# Mutating a nanobody against an ArnR1-like winged helix-turn-helix protein

The surface this nanobody comes to cover is made of β-strands, nearby loops and parts of the flanking helices, with charged and hydrophobic side chains interspersed. It belongs to an ArnR1-like winged helix-turn-helix domain-containing protein from a Candidatus Bathyarchaeota archaeon. All structures and binding changes here are computed, and none has been checked by measurement.

Target sequence: MRRGPKKGSKFCDLMETLKFLNMFRKKASNVYQLYHSSLHFDSKKIYRYLRYCLKAELLEIDHIEENKFLPAKYYRLTKKGQDLIALFNAANKKTLAPKQ

Starting nanobody: EVQLVESGGGLVQAGGSLRLFCAASGFTVRYHRMAWLRQAPGKRREWVADISFKGRISYADSVKDRFTISRDNAKNTVSLQMNSLKPEDTAIYFCARARPSNSYYDDYSDENYAYWGQGTQVTVSS

Here is the predicted structure of the unmutated complex.
Amino acid sequence: MRRGPKKGSKFCDLMETLKFLNMFRKKASNVYQLYHSSLHFDSKKIYRYLRYCLKAELLEIDHIEENKFLPAKYYRLTKKGQDLIALFNAANKKTLAPKQ
Amino acid sequence: EVQLVESGGGLVQAGGSLRLFCAASGFTVRYHRMAWLRQAPGKRREWVADISFKGRISYADSVKDRFTISRDNAKNTVSLQMNSLKPEDTAIYFCARARPSNSYYDDYSDENYAYWGQGTQVTVSS
């Protein structure tokens, strides 16, 4: 039985997008760093989410690190990407709302 | 070695214009996020404008519509065109390169910038 190439659980897709975006919260990251991170995405999934997040303007290229062998692109959250994560964090803070 | 040298500052009458330049060496400006910050007498250094890798530009509310940041990839420079200058714009202006590991969210302080020029003085008289 063949499953179609386009299939999605909206819940899983949103949670995986948030998990992917959270890798960029503290620093700009490149594909190699994501590959060897606690994200546990294989290369196909990393490129799929990277392509999606760039097209959706949730991520952007932060800089290119020059070296003599191969330049490396580093990506970071845009304001839109940061706002999306903030919405998730706000939902969590409703259960832990600080005084004042 | 990474170096940034600002120039183009000076004394100008209120309502006038001034163009600042930032010459970079030791790295390719096109490959990094670059910014202008300023420090007025008795105040902390504040972010003024930045330009991203892609060319996305942001301005502080206080300078929006009066200042224009740009870069010249051929000359490896960043510029700040300042129009309709006010006495409140009097400050030392710094060119800076953003830290490569910085995330976007609430770190728009000067802590987000790793390399700085020596600054150029802009004085706006009434």
């Amino acid at each position: 039985m063949r499953r179609g190439p386009k299939k999605g659980s909206k819940f899983c897709d949103l949670m995986e997008t948030l998990k992917f975006l959270n890798m960029f919260r503290k620093k700009a990251s490149n594909v190699y760093q994501l590959y060897h991170s606690s994200l546990h995405f294989d290369s196909k999934k990393i490129y799929r989410y990277l392509r999606y997040c760039l097209k959706a303007e949730l991520l952007e290229i932060d800089h290119i690190e020059e070296n003599k062998f191969l330049p490396a692109k580093y990506y970071r959250l845009t304001k839109k990407g940061q706002d999306l994560i903030a919405l998730f964090n706000a939902a969590n803070k409703k259960t832990l709302a600080p005084k004042q | 070695e990474v170096q940034l040298v600002e120039s183009g500052g000076g004394l100008v009458q209120a309502g006038g214009s001034l163009r600042l330049f930032c010459a970079a060496s030791g790295f390719t400006v096109r490959y990094h996020r670059m910014a202008w910050l300023r420090q007025a007498p008795g105040k902390r250094r504040e972010w003024v404008a930045d330009i991203s890798f892609k060319g996305r530009i942001s301005y502080a509310d206080s300078v929006k519509d009066r200042f224009t940041i740009s870069r010249d990839n051929a000359k490896n420079t960043v510029s700040l065109q300042m129009n309709s200058l006010k006495p409140e714009d009097t400050a030392i202006y710094f060119c800076a390169r953003a830290r490569p590991s910085n995330s976007y969210y609430d770190d728009y302080s000067d802590e987000n910038y790793a390399y700085w020029g020596q600054g150029t003085q802009v004085t706006v008289s009434s």

Residues are numbered sequentially along each chain, not by an antibody scheme. The nanobody's binding loops are CDR1, CDR2 and CDR3. The starting design cannot be placed reliably on the target.

## Trial 1: T28R/S103W

For T28R/S103W, the model expects binding to fall. The binder gains a positive charge in CDR1 and a bulky indole in CDR3. Neither design has a dependable pose, so contacts cannot explain the loss.

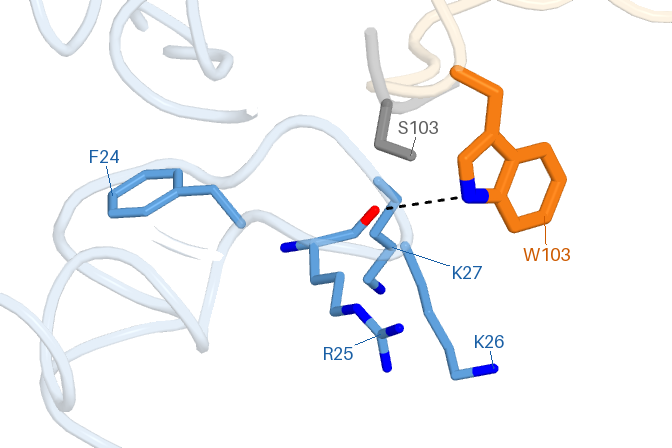
S103W near target Phe24, Arg25, Lys26 and Lys27, with the old side chain gray, the new one orange and target residues blue. In every panel, a dashed line is a polar contact in that particular model; the text goes by what most predictions agree on, which may be fewer bonds.

## Trial 2: T28H/F53Y

With T28H/F53Y, the binder is predicted to bind less tightly than the start. An imidazole replaces threonine in CDR1, and the CDR2 ring gains a hydroxyl. Placement remains uncertain, as does the cause.

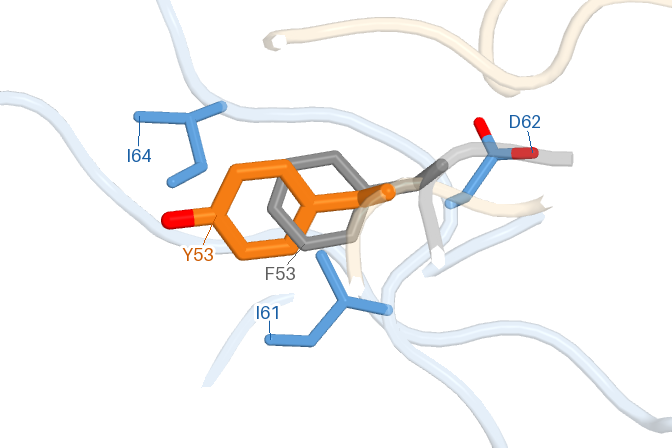
F53Y beside target Ile61, Asp62 and Ile64.

## Trial 3: R33W/F53K

In this model, R33W/F53K leaves the binder worse at binding the target. CDR1 trades a positive charge for an aromatic ring while CDR2 does the reverse, and no trustworthy interface emerges.

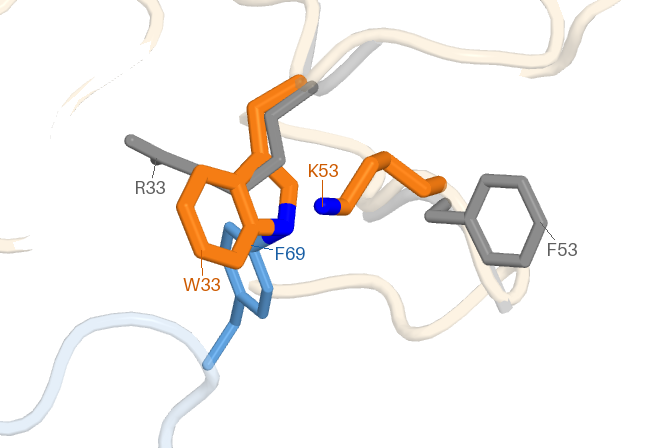
R33W/F53K with target Phe69, the old binder overlaid on the new pose.

## Trial 4: R33I/K54N

Modeling suggests that R33I/K54N loosens binding. Positive side chains give way to hydrophobic isoleucine in CDR1 and polar asparagine in CDR2, again without a pose firm enough to interpret. The start remains the best design so far.

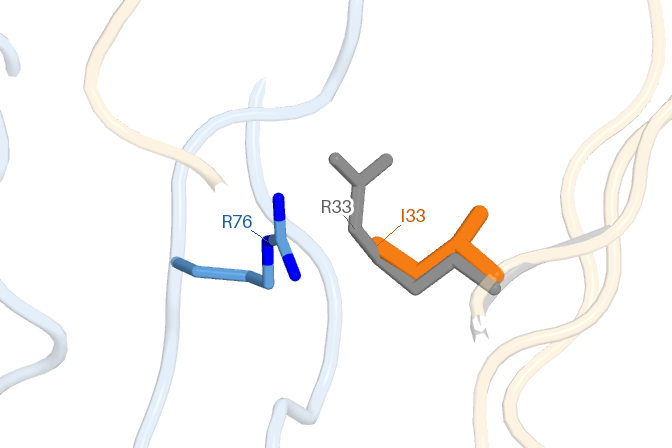
R33I near target Arg76, the old binder overlaid on the new pose.

## Trial 5: N102G/Y105F

For N102G/Y105F, the model expects binding to rise sharply. With these CDR3 mutations, the binder takes a defined position. Its Gly102 forms a backbone-to-backbone hydrogen bond with target Leu77, while its Phe105 only grazes target Arg76.

Glycine has no side chain and allows unusual backbone angles, which may let the loop lie close against the target, although this trial cannot separate the mutations. Both are carried forward.

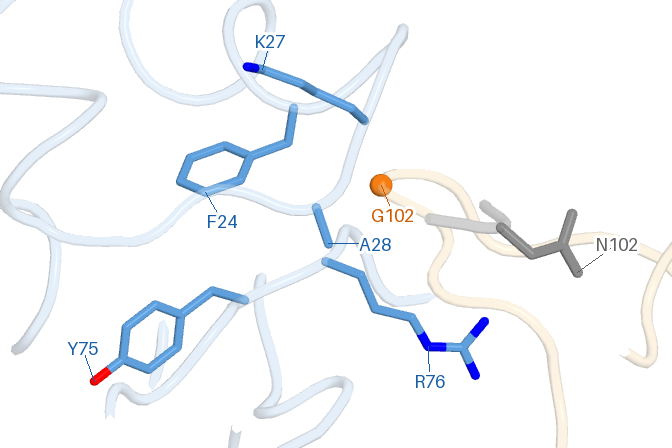
N102G among target Phe24, Lys27, Ala28, Tyr75 and Arg76, the old binder overlaid on the new pose.

## Trial 6: R33N/F53E

With R33N/F53E, predicted binding is far weaker. Beforehand, CDR1 Arg33 forms a salt bridge with target Asp62 and lies against target Arg76 despite their like charges. CDR2 Phe53 rests on target Ile61 and Ile64.

Asparagine cannot keep the salt bridge, and glutamate puts a charge at a hydrophobic patch. Either could explain why the variant loses its defined pose.

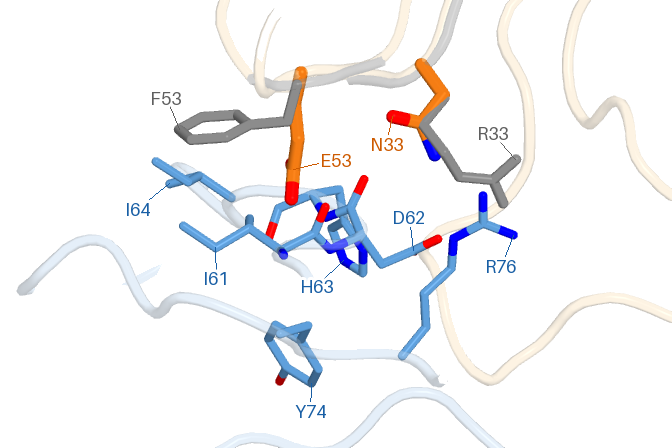
R33N/F53E near target Ile61, Asp62, Ile64 and Arg76, the variant overlaid on the earlier pose.

## Trial 7: F53V/F105Y

In this model, F53V/F105Y makes the binder better at binding the target. Binder Val53 still covers target Ile61 and Ile64, with less bulk. The restored binder Tyr105 lies against target Gln82 and hydrogen-bonds to target Asp83, whereas phenylalanine only brushes target Arg76.

Elsewhere, binder His32 gains a hydrogen bond to target Glu66, binder Lys54 meets target Ile61, and binder Ser101 adds a backbone hydrogen bond to target Arg76. Binder Tyr31 and His32 lose their packing against target Glu66 and His63, respectively. The benefit may come from this wider adjustment, and both mutations are kept.

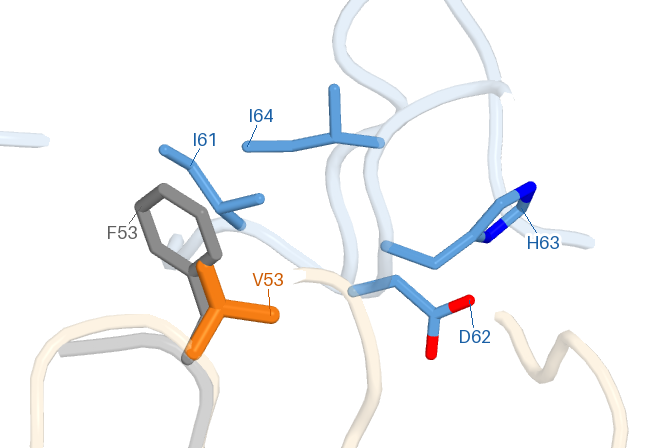
F53V beside target Ile61, Asp62, His63 and Ile64.

## Trial 8: Y31F/Y104W

The modeled complex suggests that Y31F/Y104W loosens binding relative to the best design so far. In CDR1, Phe31 preserves tyrosine's packing and backbone hydrogen bond with target Ile64. In CDR3, Tyr104 bonds backbone-to-backbone with target Leu77 and lies against target Thr78 and Lys79, but Trp104 merely skims target Arg76 and Leu77. A poor fit of the larger ring is plausible, though it is not tested alone.

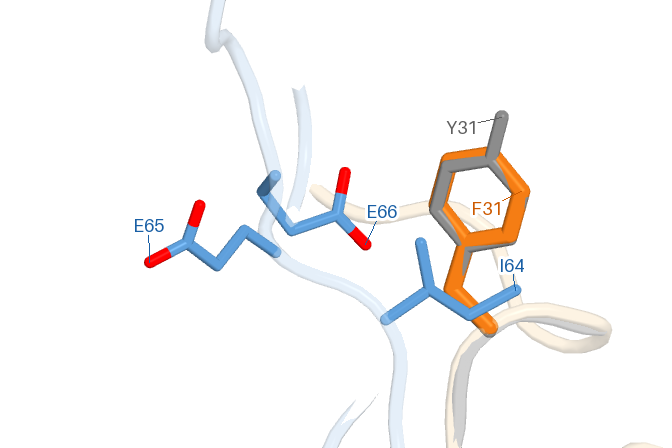
Y31F beside target Ile64, Glu65 and Glu66.

## Trial 9: Y31R/S103E

For Y31R/S103E, the model expects binding to fall steeply, and the pose becomes unreliable. Binder Tyr31, which covers target Ile64, gives way to a flexible, charged side chain. Binder Ser103, which hydrogen-bonds to target Gln82 and has a backbone hydrogen bond with target Arg76, becomes longer and acidic. Either site may be ill-suited to its new occupant.

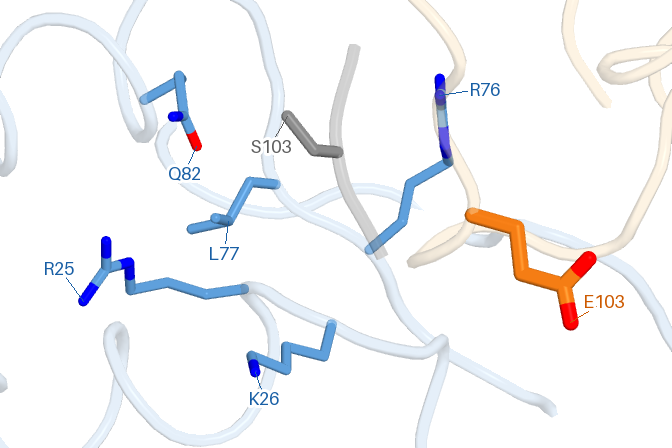
S103E among target Arg25, Arg76, Leu77 and Gln82, the variant overlaid on the earlier pose.

## Trial 10: V53F/K54N

With V53F/K54N, the binder is predicted to bind less tightly. In CDR2, Phe53 covers the same target isoleucines as valine, but Asn54 hardly reaches target Glu60 and Ile61, losing lysine's packing against the latter.

Binder His32 loses its hydrogen bond to target Glu66 and returns to target His63, and binder Tyr31 again meets target Glu66. This partly reverses trial 7, suggesting that bulk at position 53 influences how CDR1 sits.

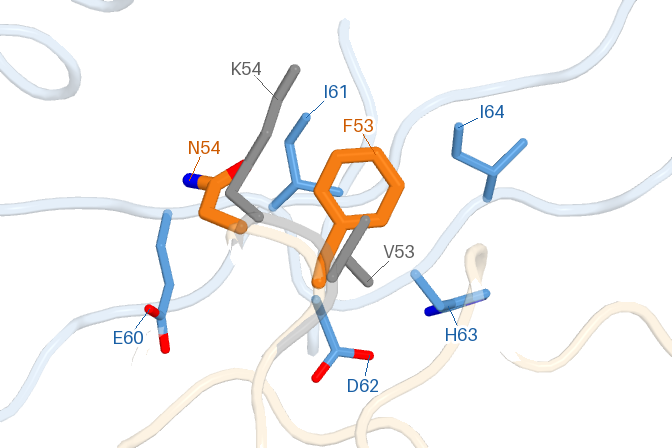
V53F/K54N along target Glu60 to Ile64.

## Trial 11: S101R/G102E

In this model, S101R/G102E leaves the binder much worse at binding. Binder Arg101 keeps serine's backbone hydrogen bond to target Asp62 and gains one to target Ala28. It loses the bond to target Arg76, instead pressing a like charge against it.

Binder Glu102 gives up glycine's bond to target Leu77 and only brushes target Lys26 and Lys27. Binder Ser103 loses its bond to target Arg76, and binder Tyr104 leaves target Thr78 and Lys79. The larger side chains seem to displace this stretch of CDR3.

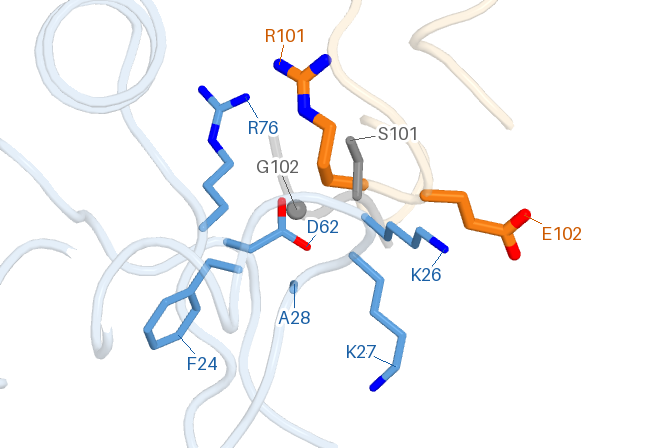
S101R/G102E among target Lys26, Lys27, Ala28, Asp62 and Arg76.

## Trial 12: P100Y/G102D

The modeled complex suggests that P100Y/G102D greatly loosens binding. Binder Tyr100 rests on target His63 as proline does. Binder Asp102, however, loses the bond to target Leu77 and makes only glancing contact with target Lys26 and Lys27.

Binder Ser101 and Ser103 lose their backbone bonds to target Arg76, and binder Tyr104 leaves target Thr78. Again, an acid near the target's lysines does not appear to compensate for lost backbone bonding.

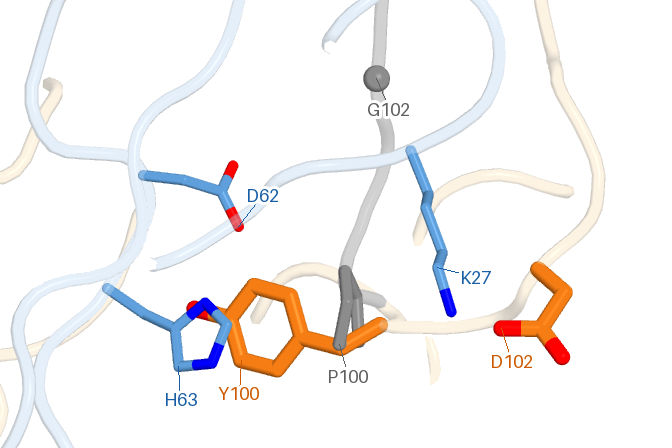
P100Y/G102D near target Lys27, Asp62 and His63, the old binder overlaid on the new pose.

## Trial 13: D107L/D110E

For D107L/D110E, the model expects binding to hold about level. In CDR3, Leu107 loses aspartate's salt bridge with target Arg76 and finds no lasting contact, while neither acid at 110 steadily engages the target. The bridge may contribute little, as is common for exposed ion pairs. The trial 7 design stays.

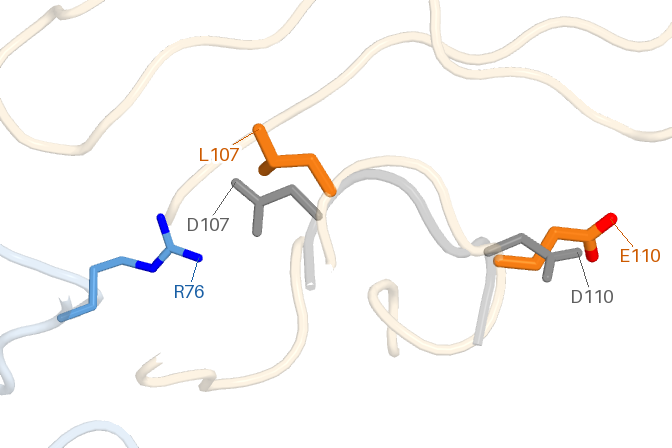
D107L/D110E with target Arg76.

## Trial 14: V53W/P100A

With V53W/P100A, predicted binding is far weaker, and the binder can no longer be placed reliably. Tryptophan may be too large where binder Val53 meets target Ile61 and Ile64. Replacing binder Pro100, which rests on target His63, may also loosen CDR3 by removing a backbone constraint.

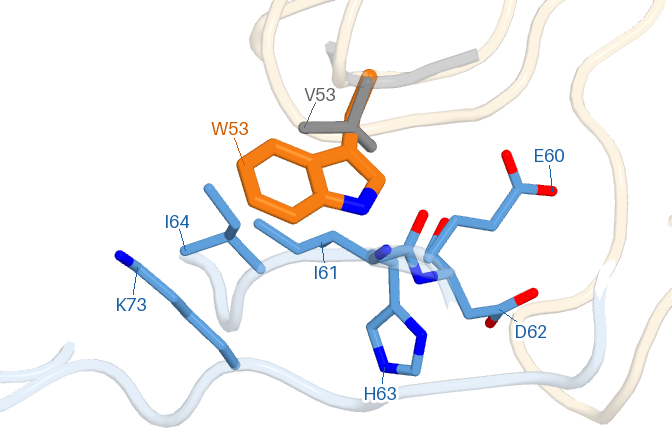
V53W near target Ile61, Ile64 and Lys73, the variant overlaid on the earlier pose.

## Trial 15: R99Y/G102Y

In this model, R99Y/G102Y makes the binder far worse at binding, leaving no dependable pose. Binder Arg99 has no lasting target contact, although it could shape CDR3. A ring at binder position 102 plausibly blocks the backbone's approach to target Leu77, consistent with the other glycine replacements.

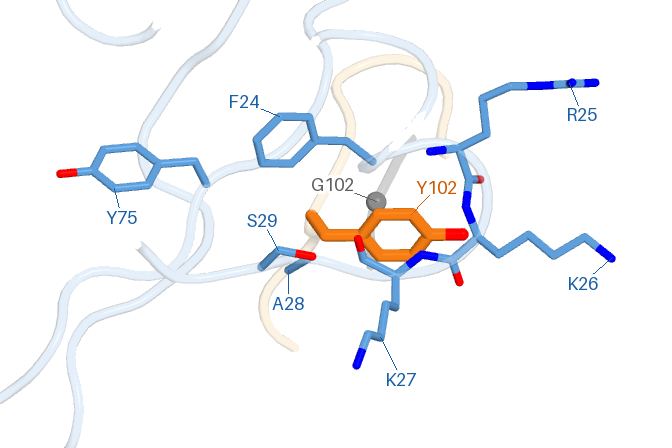
G102Y among target Phe24, Lys27, Ala28 and Tyr75, the variant overlaid on the earlier pose.

## Trial 16: K54S/D106N

The modeled complex suggests that K54S/D106N tightens binding. In CDR2, the shorter Ser54 gives up lysine's packing against target Ile61. In CDR3, neither Asp106 nor Asn106 steadily touches the target. Each mutation removes a charge, but the contacts do not explain the gain. Both are kept.

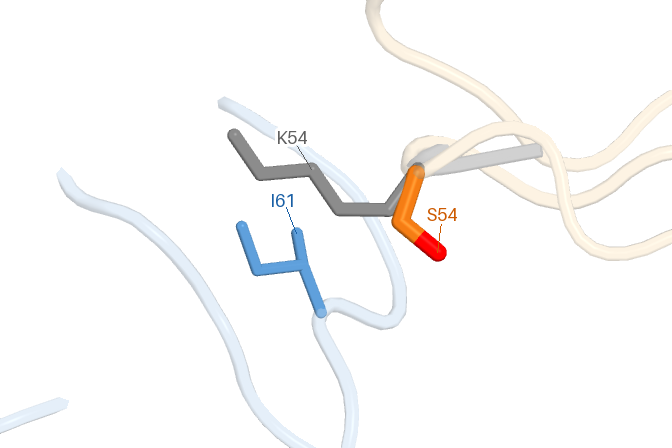
K54S beside target Ile61.

## The final design

The best design overall comes from trial 16. It carries F53V/K54S/N102G/D106N, has a well-defined modeled interface, and is predicted to bind far better than the start.

Final sequence: EVQLVESGGGLVQAGGSLRLFCAASGFTVRYHRMAWLRQAPGKRREWVADISVSGRISYADSVKDRFTISRDNAKNTVSLQMNSLKPEDTAIYFCARARPSGSYYNDYSDENYAYWGQGTQVTVSS

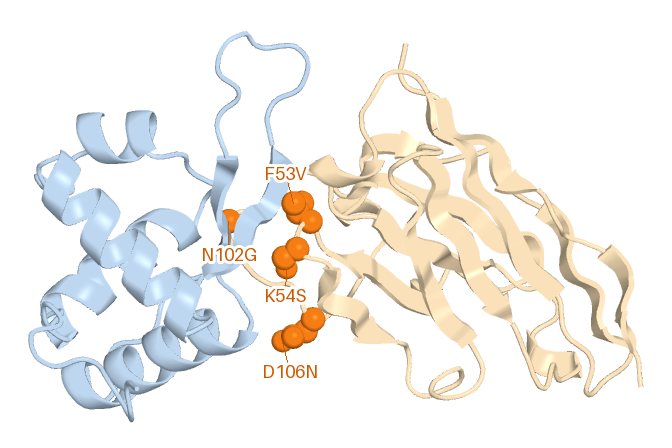
The whole final complex, with the target pale blue, the binder pale orange and side chains that differ from the start as orange spheres.

## What this target wants from a binder

Because mutations come in pairs, preferences at single positions are inferences. The predictions chiefly favor a CDR3 that approaches closely enough for backbone hydrogen bonds. Small binder residues Ser101, Gly102 and Ser103 together engage target Asp62, Arg76, Leu77 and Arg25. Flanking them, binder Pro100 rests on target His63, and binder Tyr104 on target Thr78 and Lys79.

They also favor a compact hydrophobic residue, valine, at binder position 53 over target Ile61 and Ile64, with an aromatic ring at 31 sharing the latter. Polar partners complete the site: binder Arg33 and Arg56 form salt bridges with target Asp62 and Glu60, respectively, while binder Thr28 and His32 hydrogen-bond to target Glu66. Neutral Ser54 and Asn106 are favored together in the binder, for reasons that remain unclear.

The predictions argue against long charged side chains at binder positions 31, 53, 101 and 103, tryptophan at 53 or 104, and losing Arg33. Most consistently, they disfavor replacing Gly102 with an acidic or bulky residue.